# Designing a helical minibinder against a bacterial protein-tyrosine-phosphatase

How can a small helical protein grip a surface that mixes oily side chains, acidic groups and exposed backbone? Leucines invite nonpolar packing, carboxylates need polar partners, and glycines offer only their main chain. This site on a protein-tyrosine-phosphatase from Pseudomonadota presents all three.

Target sequence: MKLRILTVCTGNICRSPVAAALLRALRPDAVLASAGLAAEPGRSADPLTAEVALGLGIDLSGHRARRFSAAMGRETDLILAMAPRHCEDIVRIAPELTGRTFLLDHWCGAIGIPDPYGKPRACHESVVDAILRATESWAERL

Starting binder, 66 residues: RRRRRRRVRWLEKLVRVAEKHGPSYARDLLIRIRRVRKFFEDDDDDDEEFERIFDEMERKLERIIQ

In silico complex, binder last:
């Protein structure tokens, strides 16, 4: 039975799709998906984030945003949220998920990963680098 | 420049993952590495070093695919 992991942010267009793709690359033996707590279903990845991700060999052109639901969480073994507010919201929506919900950067200081949406390219690069470090830390421990 | 080297080390890590996961993963990664290689087109001295590294990564993946 493969380990099922869900990465979660707000819009599911910048942070969580990158996190899912990077962790999938490191752990092809796991099942990775992503979602957003306030996602508009069907939206493509943010163009600037997608461009930065290409430099890591990640192609987000097929990504379509999904709205987080309690059912998604219940079908997942591990939920990795981008920021503390996301963890709080997940637990409020579905308290039964508390024990499987962690920050993506849990092993890296647990301060959360900032939202790059609407920010300059340098911010997207910094955020993607932080996501890379955080996913590597999880891959080592899973 | 430092970010480029970090990106290359990341790709080298994925080549090591491919050594454990076989031809299907390696084939997909080879396509992705070739796209990244085009993305890094540049004429400075680091390009020659990066060209050698990319050649080695592609050669390793081709061997796994074979």
């Amino acid at each position: 039975m493969k380990l099922r992991i869900l990465t979660v942010c707000t819009g599911n267009i910048c942070r969580s799709p990158v996190a899912a793709a990077l962790l999938r690359a490191l752990r092809p033996d796991a099942v990775l998906a992503s979602a957003g707590l306030a996602a508009e279903p069907g939206r493509s990845a943010d163009p600037l984030t997608a461009e930065v991700a290409l430099g890591l060999g990640i192609d987000l052109s097929g990504h379509r945003a999904r709205r987080f639901s309690a059912a998604m969480g219940r079908e997942t073994d591990l939920i990795l949220a981008m920021a503390p507010r996301h963890c709080e919201d997940i637990v409020r929506i579905a308290p039964e998920l508390t024990g499987r919900t962690f920050l993506l950067d849990h092993w890296c200081g647990a301060i959360g990963i900032p939202d790059p949406y609407g920010k300059p390219r340098a911010c997207h690069e910094s955020v993607v680098d932080a996501i890379l470090r955080a996913t590597e830390s999880w891959a080592e421990r899973l | 420049r430092r970010r480029r080297r970090r990106r290359v080390r990341w790709l080298e890590k994925l080549v090591r993952v491919a050594e454990k996961h076989g031809p299907s993963y390696a084939r997909d990664l080879l396509i992705r590495i070739r796209r990244v290689r085009k993305f890094f087109e540049d004429d400075d001295d680091d390009d020659e070093e990066f060209e050698r590294i990319f050649d080695e990564m592609e050669r390793k993946l081709e061997r796994i695919i074979q």

All structures and binding effects here are computed, not measured, and may be mistaken.

The binder's helix 1 lies along the target helices carrying L22, L26, D129 and E136, while helix 2 meets the target's L54 to D59 stretch. Below, target residues are labelled as such, and all others belong to the binder. Each variant is made from, and compared with, the best design so far.

## R6P+R7M+H21F+Y25R

Q: What follows from these edits across both helices?

A: Predicted binding is greatly reduced, and no reliable complex emerges. Originally, R7 pairs with target D129, while H21 and Y25 rest on target P28. Proline may also distort helix 1, but the four effects cannot be separated.

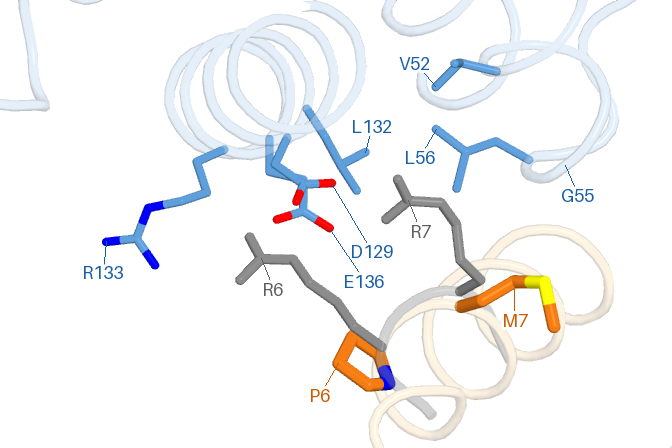
R7M and R6P near target L56, D129 and L132, with old side chains gray, new ones orange and target residues blue. Dashes in these pictures mark polar contacts in a single prediction; the text goes by what most predictions agree on, which may be fewer bonds.

## R7S+L14M

Q: How do serine and methionine fare in helix 1?

A: The calculation disfavors them. S7 hydrogen-bonds to the target G55 backbone but gives up arginine's packing on target L56 and salt bridge to target D129. R3 also loses that aspartate. M14 adds contact with target L26, apparently too little to compensate.

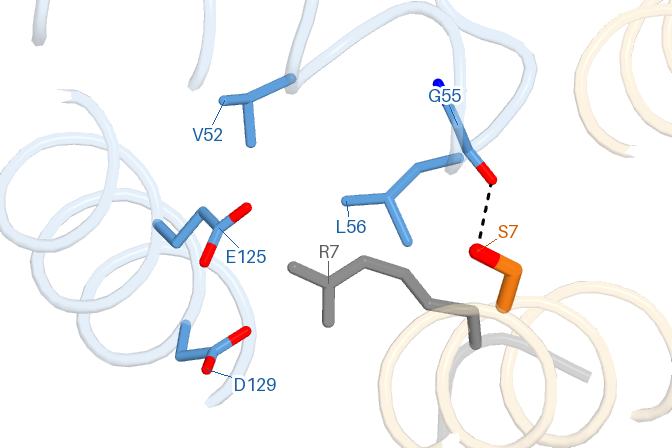
R7S with target G55, L56 and D129.

## R3F+R7E+L14F+Y25F

Q: What do three phenylalanines and a charge reversal do?

A: They are strongly disfavored, and the binder cannot be placed with confidence. The edits remove the arginines facing target E125 and D129 and introduce an acid there, so charge mismatch is plausible. F25 also lacks the hydroxyl Y25 offers the target A25 backbone.

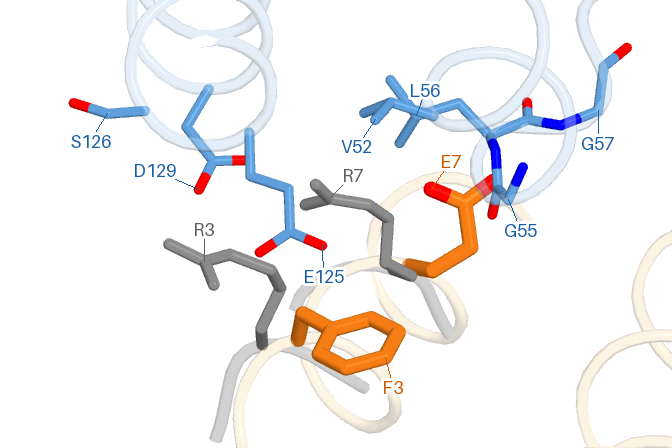
R7E and R3F laid onto the earlier design's pose, with target L56, E125 and D129.

## R32M+R35A

Q: What happens when helix 2 exchanges two arginines for nonpolar residues?

A: Predicted binding falls sharply. M32 still lies against target G57 but loses arginine's backbone hydrogen bond. A35 makes no lasting contact, so the salt bridge to target D59 disappears. Either loss could contribute.

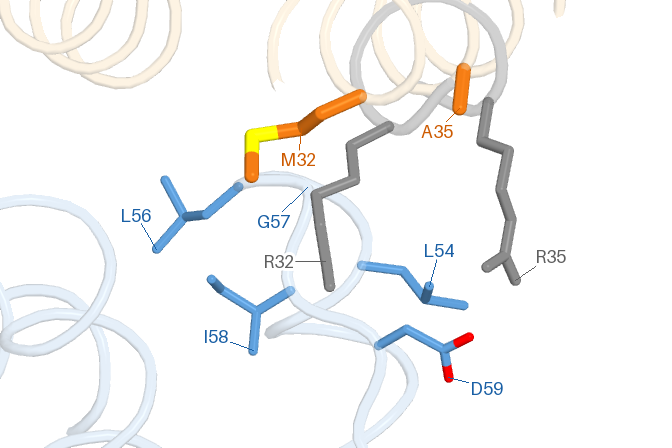
R32M and R35A with target G57 and D59.

## R7D+H21N

Q: How does helix 1 respond to two short polar residues?

A: The calculation strongly disfavors this variant. The binder shifts: D7 grazes target R74 and R100, N21 meets target R141, and R3 loses its salt bridges. Repulsion between D7 and target D129 may help dislodge the original arrangement.

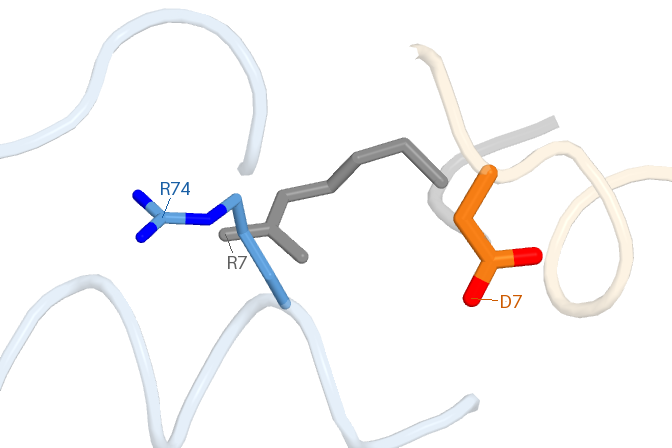
R7D with target R74, the old binder laid onto the new pose.

## K13E+R35Y

Q: What comes of replacing one positive residue on each helix?

A: Predicted binding is much reduced. K13 pairs with target E136 and packs on target L26, whereas E13 only brushes the leucine. Y35 rests on target L54 but forfeits the salt bridge to target D59. Both acids lose their partners, a likely cost.

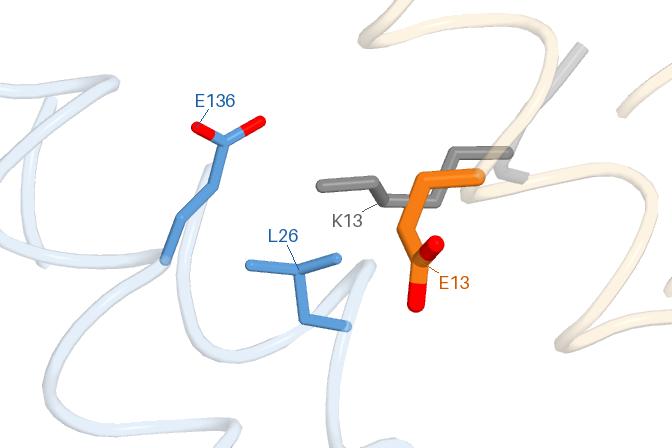
K13E with target L26 and E136.

## W10I+R32G

Q: How does the design fare with smaller residues at 10 and 32?

A: It is heavily disfavored and yields no trustworthy pose. W10 spreads across target L22, A25, L26, L56 and L132, a patch that isoleucine probably covers poorly. Glycine removes the R32 side chain from target G57 and may loosen helix 2.

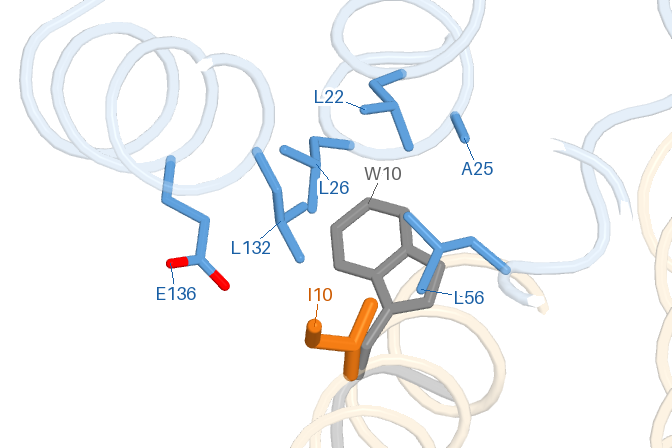
W10I with target L22, L26, L56 and L132.

## R3K+W10L+R32L+V36Q

Q: What is the effect of two leucines, a lysine and a glutamine?

A: Predicted binding drops steeply, with no dependable complex. K3 preserves charge, but position 10 again loses its ring, L32 cannot reproduce arginine's hydrogen bond, and Q36 might crowd target G55. No single cause is established.

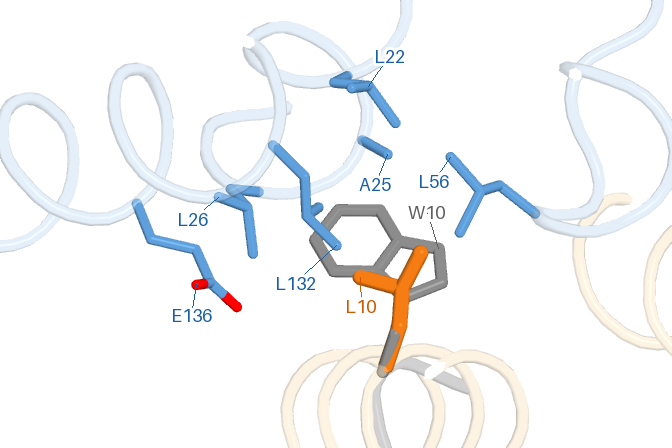
W10L laid onto the earlier design's pose, with target L22, L26, L56 and L132.

## R3Y+R7L+R32A+V36A

Q: What follows when three arginines and a valine are exchanged?

A: The calculation weighs heavily against the combination. L7 packs on target G55 and L56, but the salt bridges from positions 3 and 7 vanish, and Y3 hardly reaches target E125. A32 loses the hydrogen bond to target G57, and A36 makes only glancing contact. The packing seems insufficient to replace the polar interactions.

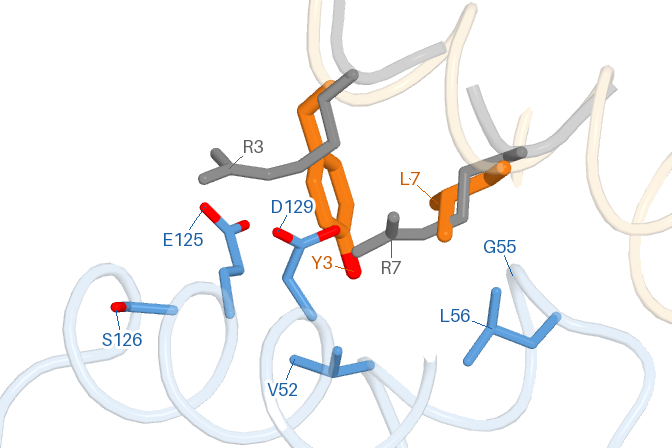
R7L and R3Y with target L56, E125 and D129.

## H21R+Y25E

Q: How do opposite charges fare at 21 and 25?

A: Predicted binding is markedly reduced. R21 keeps contact with target P28, but E25 loses both tyrosine's packing there and its hydrogen bond to the target A25 backbone. That loss is the more visible explanation, though it is not isolated.

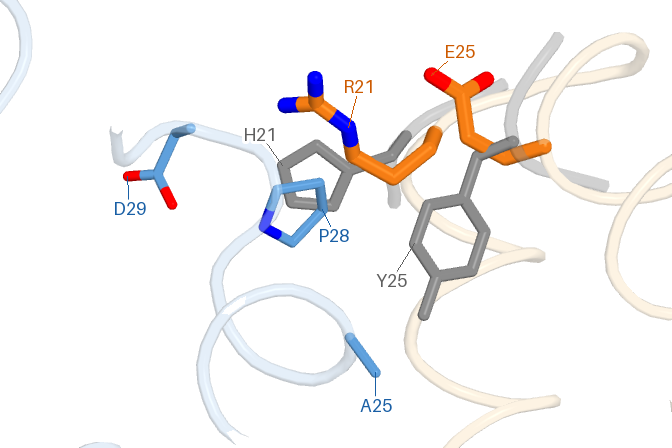
H21R and Y25E with target A25, P28 and D29.

## R7Y+R32M+V36A+F39H

Q: What do one edit in helix 1 and three in helix 2 produce?

A: Predicted binding is improved, and all four edits are carried forward in the new best design so far. Y7 trades the salt bridge to target D129 for a hydrogen bond and packs on target G55, L56 and L132. Tyrosine plausibly suits this boundary by offering both a ring and a polar tip.

M32 stays on target G57, A36 skims the same stretch, and H39 extends its position's contact from target G55 to L54. R35 gains a hydrogen bond to the target G57 backbone, perhaps replacing that of R32, although W10 loses its own to target L56. R32M and V36A also appear in disfavored variants, so the credit belongs to the combination.

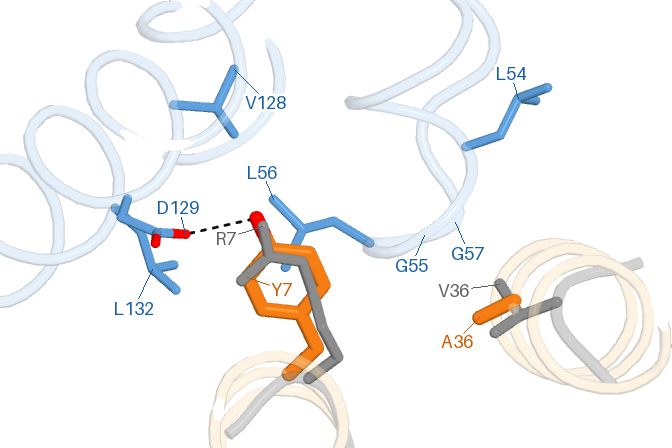
R7Y and V36A with target G55, L56, D129 and L132.

## K13E+R35Q

Q: What do glutamate at 13 and glutamine at 35 do in this setting?

A: They greatly reduce predicted binding. E13 again loses the salt bridge to target E136. Q35 retains packing on target L54 but neither arginine's bond to the target G57 backbone nor its pairing with target D59, suggesting that polarity alone is insufficient.

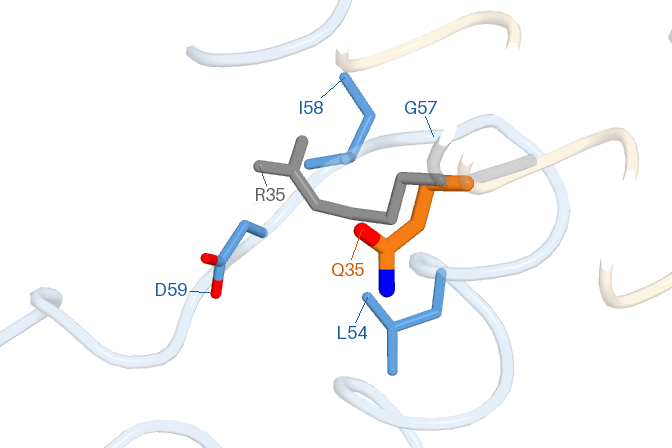
R35Q with target L54, G57 and D59.

## R6E+K13E+M32Q+A36L

Q: What results from two charge reversals and two helix 2 edits?

A: The variant is strongly disfavored, and its placement is uncertain. R6 and K13 pair with target D129 and E136 in the best design so far, so glutamates probably turn attraction into repulsion. Q32 and the bulkier L36, near target G57, cannot be judged separately.

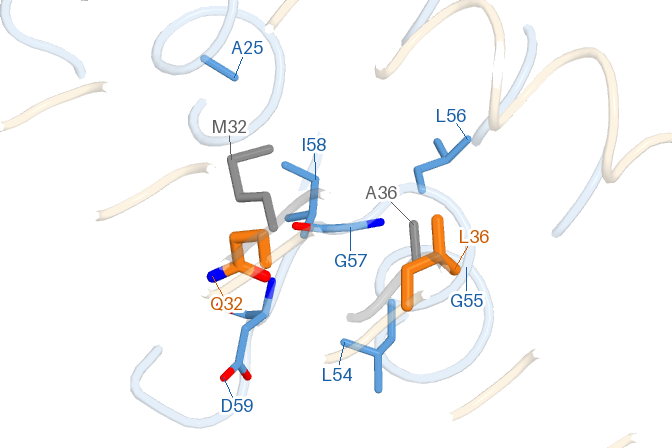
M32Q and A36L with target G55, L56 and G57.

## R6K+K13T

Q: How do lysine at 6 and threonine at 13 compare?

A: Predicted binding is essentially unchanged, and neither edit is kept. K6 preserves the salt bridge to target D129 and packing on target L132. T13 loses the bridge to target E136, while W10 regains contacts with target L26 and the L56 backbone. That bridge appears dispensable here, so the K13E results may reflect repulsion or the accompanying edits.

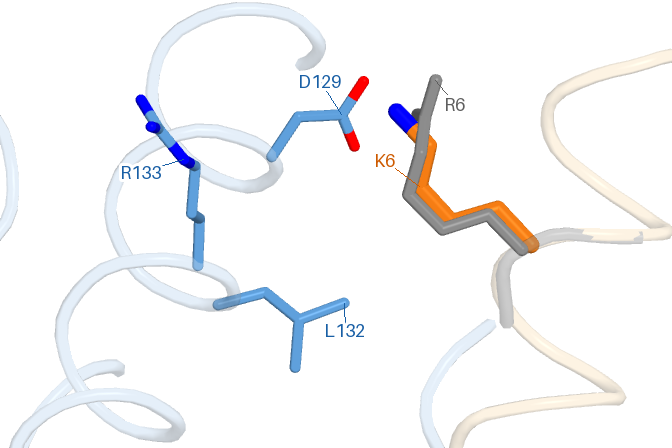
R6K with target D129, L132 and R133.

## R3I+L14T+V17A+H21N

Q: What happens with four smaller side chains along helix 1?

A: A large reduction in binding is predicted. I3 loses the salt bridges to target E125 and D129, and Y7 loses its hydrogen bond. T14 gives up target L26, A17 moves from target P28 to L26, and N21 stays on P28. Lost charge pairing and thinner packing may both matter.

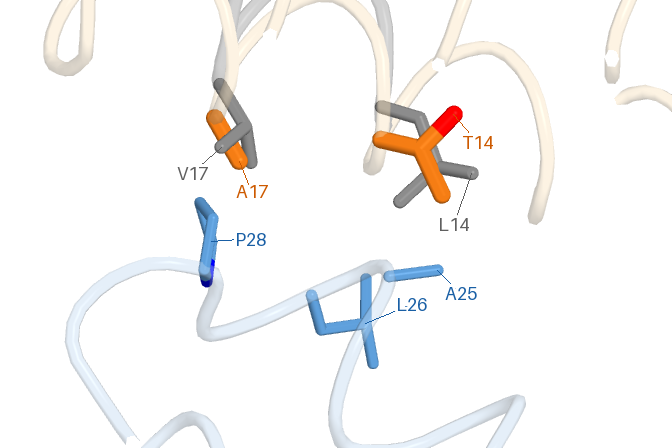
V17A and L14T with target A25, L26 and P28.

## H21G+F40H

Q: What comes of removing histidine at 21 and introducing it at 40?

A: The calculation strongly disfavors the exchange. H40 packs and hydrogen-bonds at target G55, which F40 only grazes. However, G21 abandons target P28, and Y25 loses packing on target A25. Those losses, or glycine's flexibility, may outweigh the new bond.

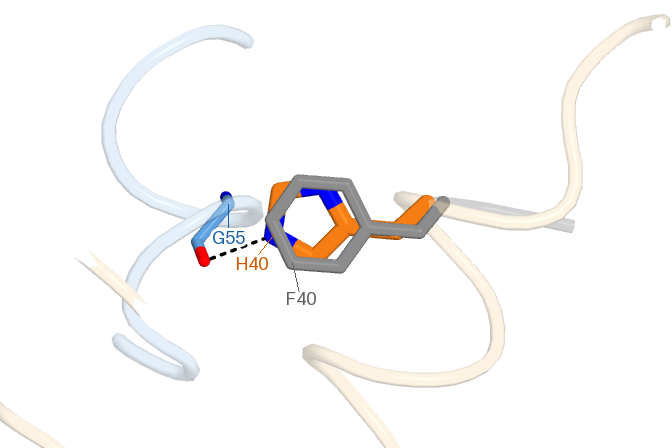
F40H with target G55.

## W10F+V17I

Q: How does helix 1 fare with a smaller ring and a larger branched residue?

A: This pair is favored by the calculation, and both edits enter the best design so far. F10 keeps target L22, L56 and L132, gains L26, and releases A25 and E136. I17 reaches target L26 as well as P28. The packing now centers on leucines, a plausible advantage, though neither edit is tested alone.

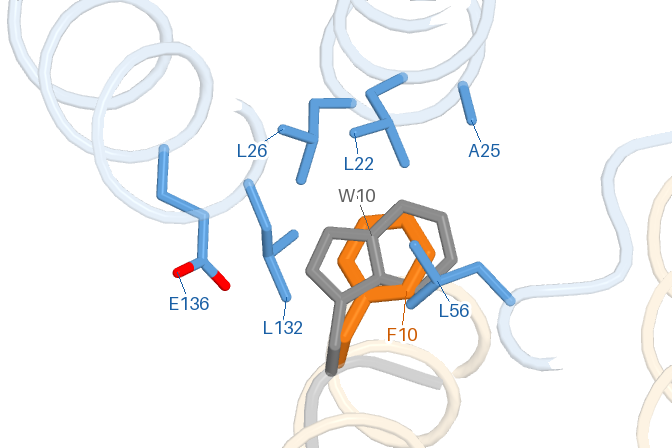
W10F with target L22, L26, L56 and L132.

## F10Y+H21Q

Q: What do an added hydroxyl at 10 and glutamine at 21 change?

A: Predicted binding is reduced. Y10 hydrogen-bonds to the target L22 backbone but leaves target L56, while R3 and Y7 lose their polar bonds to target D129. Q21 still touches target P28. The hydroxyl may pull helix 1 into a less suitable position.

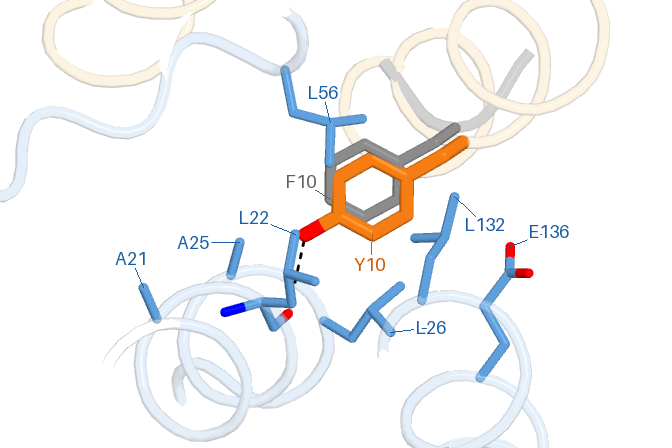
F10Y with target L22, L26, L56 and L132.

## R4Y+D28E

Q: What is the effect of tyrosine in helix 1 and a longer acid in helix 2?

A: The calculation finds little difference, so the edits are not retained. Position 4 stays clear of the target. Unlike D28, E28 forms a salt bridge with target R24, and H39 gains a hydrogen bond to the target E51 backbone. These added contacts do not explain the flat result.

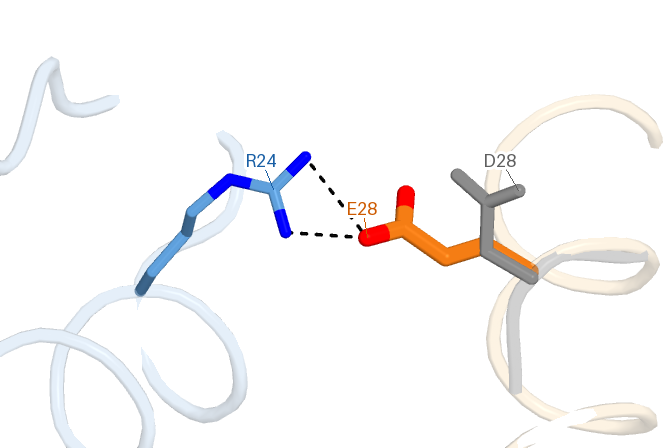
D28E with target R24.

## What this target wants from a binder

The overall best design carries R7Y+W10F+V17I+R32M+V36A+F39H. Its predicted binding is improved over the start, and its interface is modelled with confidence.

Final sequence: RRRRRRYVRFLEKLVRIAEKHGPSYARDLLIMIRRARKHFEDDDDDDEEFERIFDEMERKLERIIQ

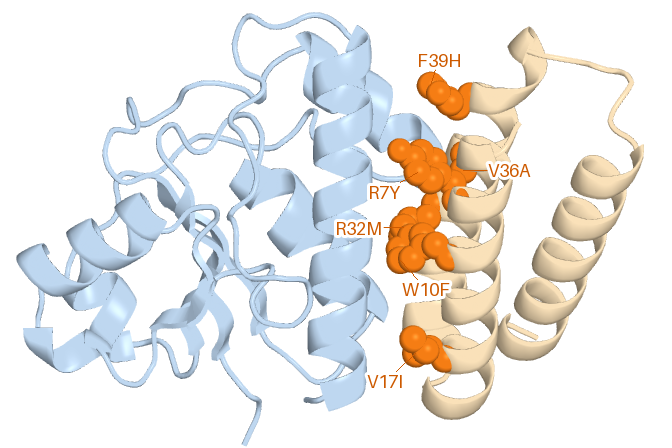
The final complex, with the target pale blue, the binder pale orange and side chains that differ from the start as orange spheres.

The predictions favor a nonpolar center: phenylalanine at binder position 10 against target L22, L26, L56 and L132, with L14 and I17 extending over target A25, L26 and P28. Beside it, Y7 combines packing with a hydrogen bond to target D129. H21 and Y25 cover target P28, with Y25 also bonding to the target A25 backbone.

Around that center, they favor positive side chains facing acids: R3 at target E125 and D129, arginine or lysine at 6, and R35 at target D59. K13 pairs with target E136, although threonine is tolerated alongside R6K. M32, a small A36, H39 and F40 line the target's L54 to G57 stretch.

Since every variant combines edits, these preferences remain inferences. The predictions argue against acids at 6, 7, 13 or 25, losing the ring at 10, replacing R35, H21 or Y25, and gaining a hydrogen bond at the expense of established packing and charge pairs.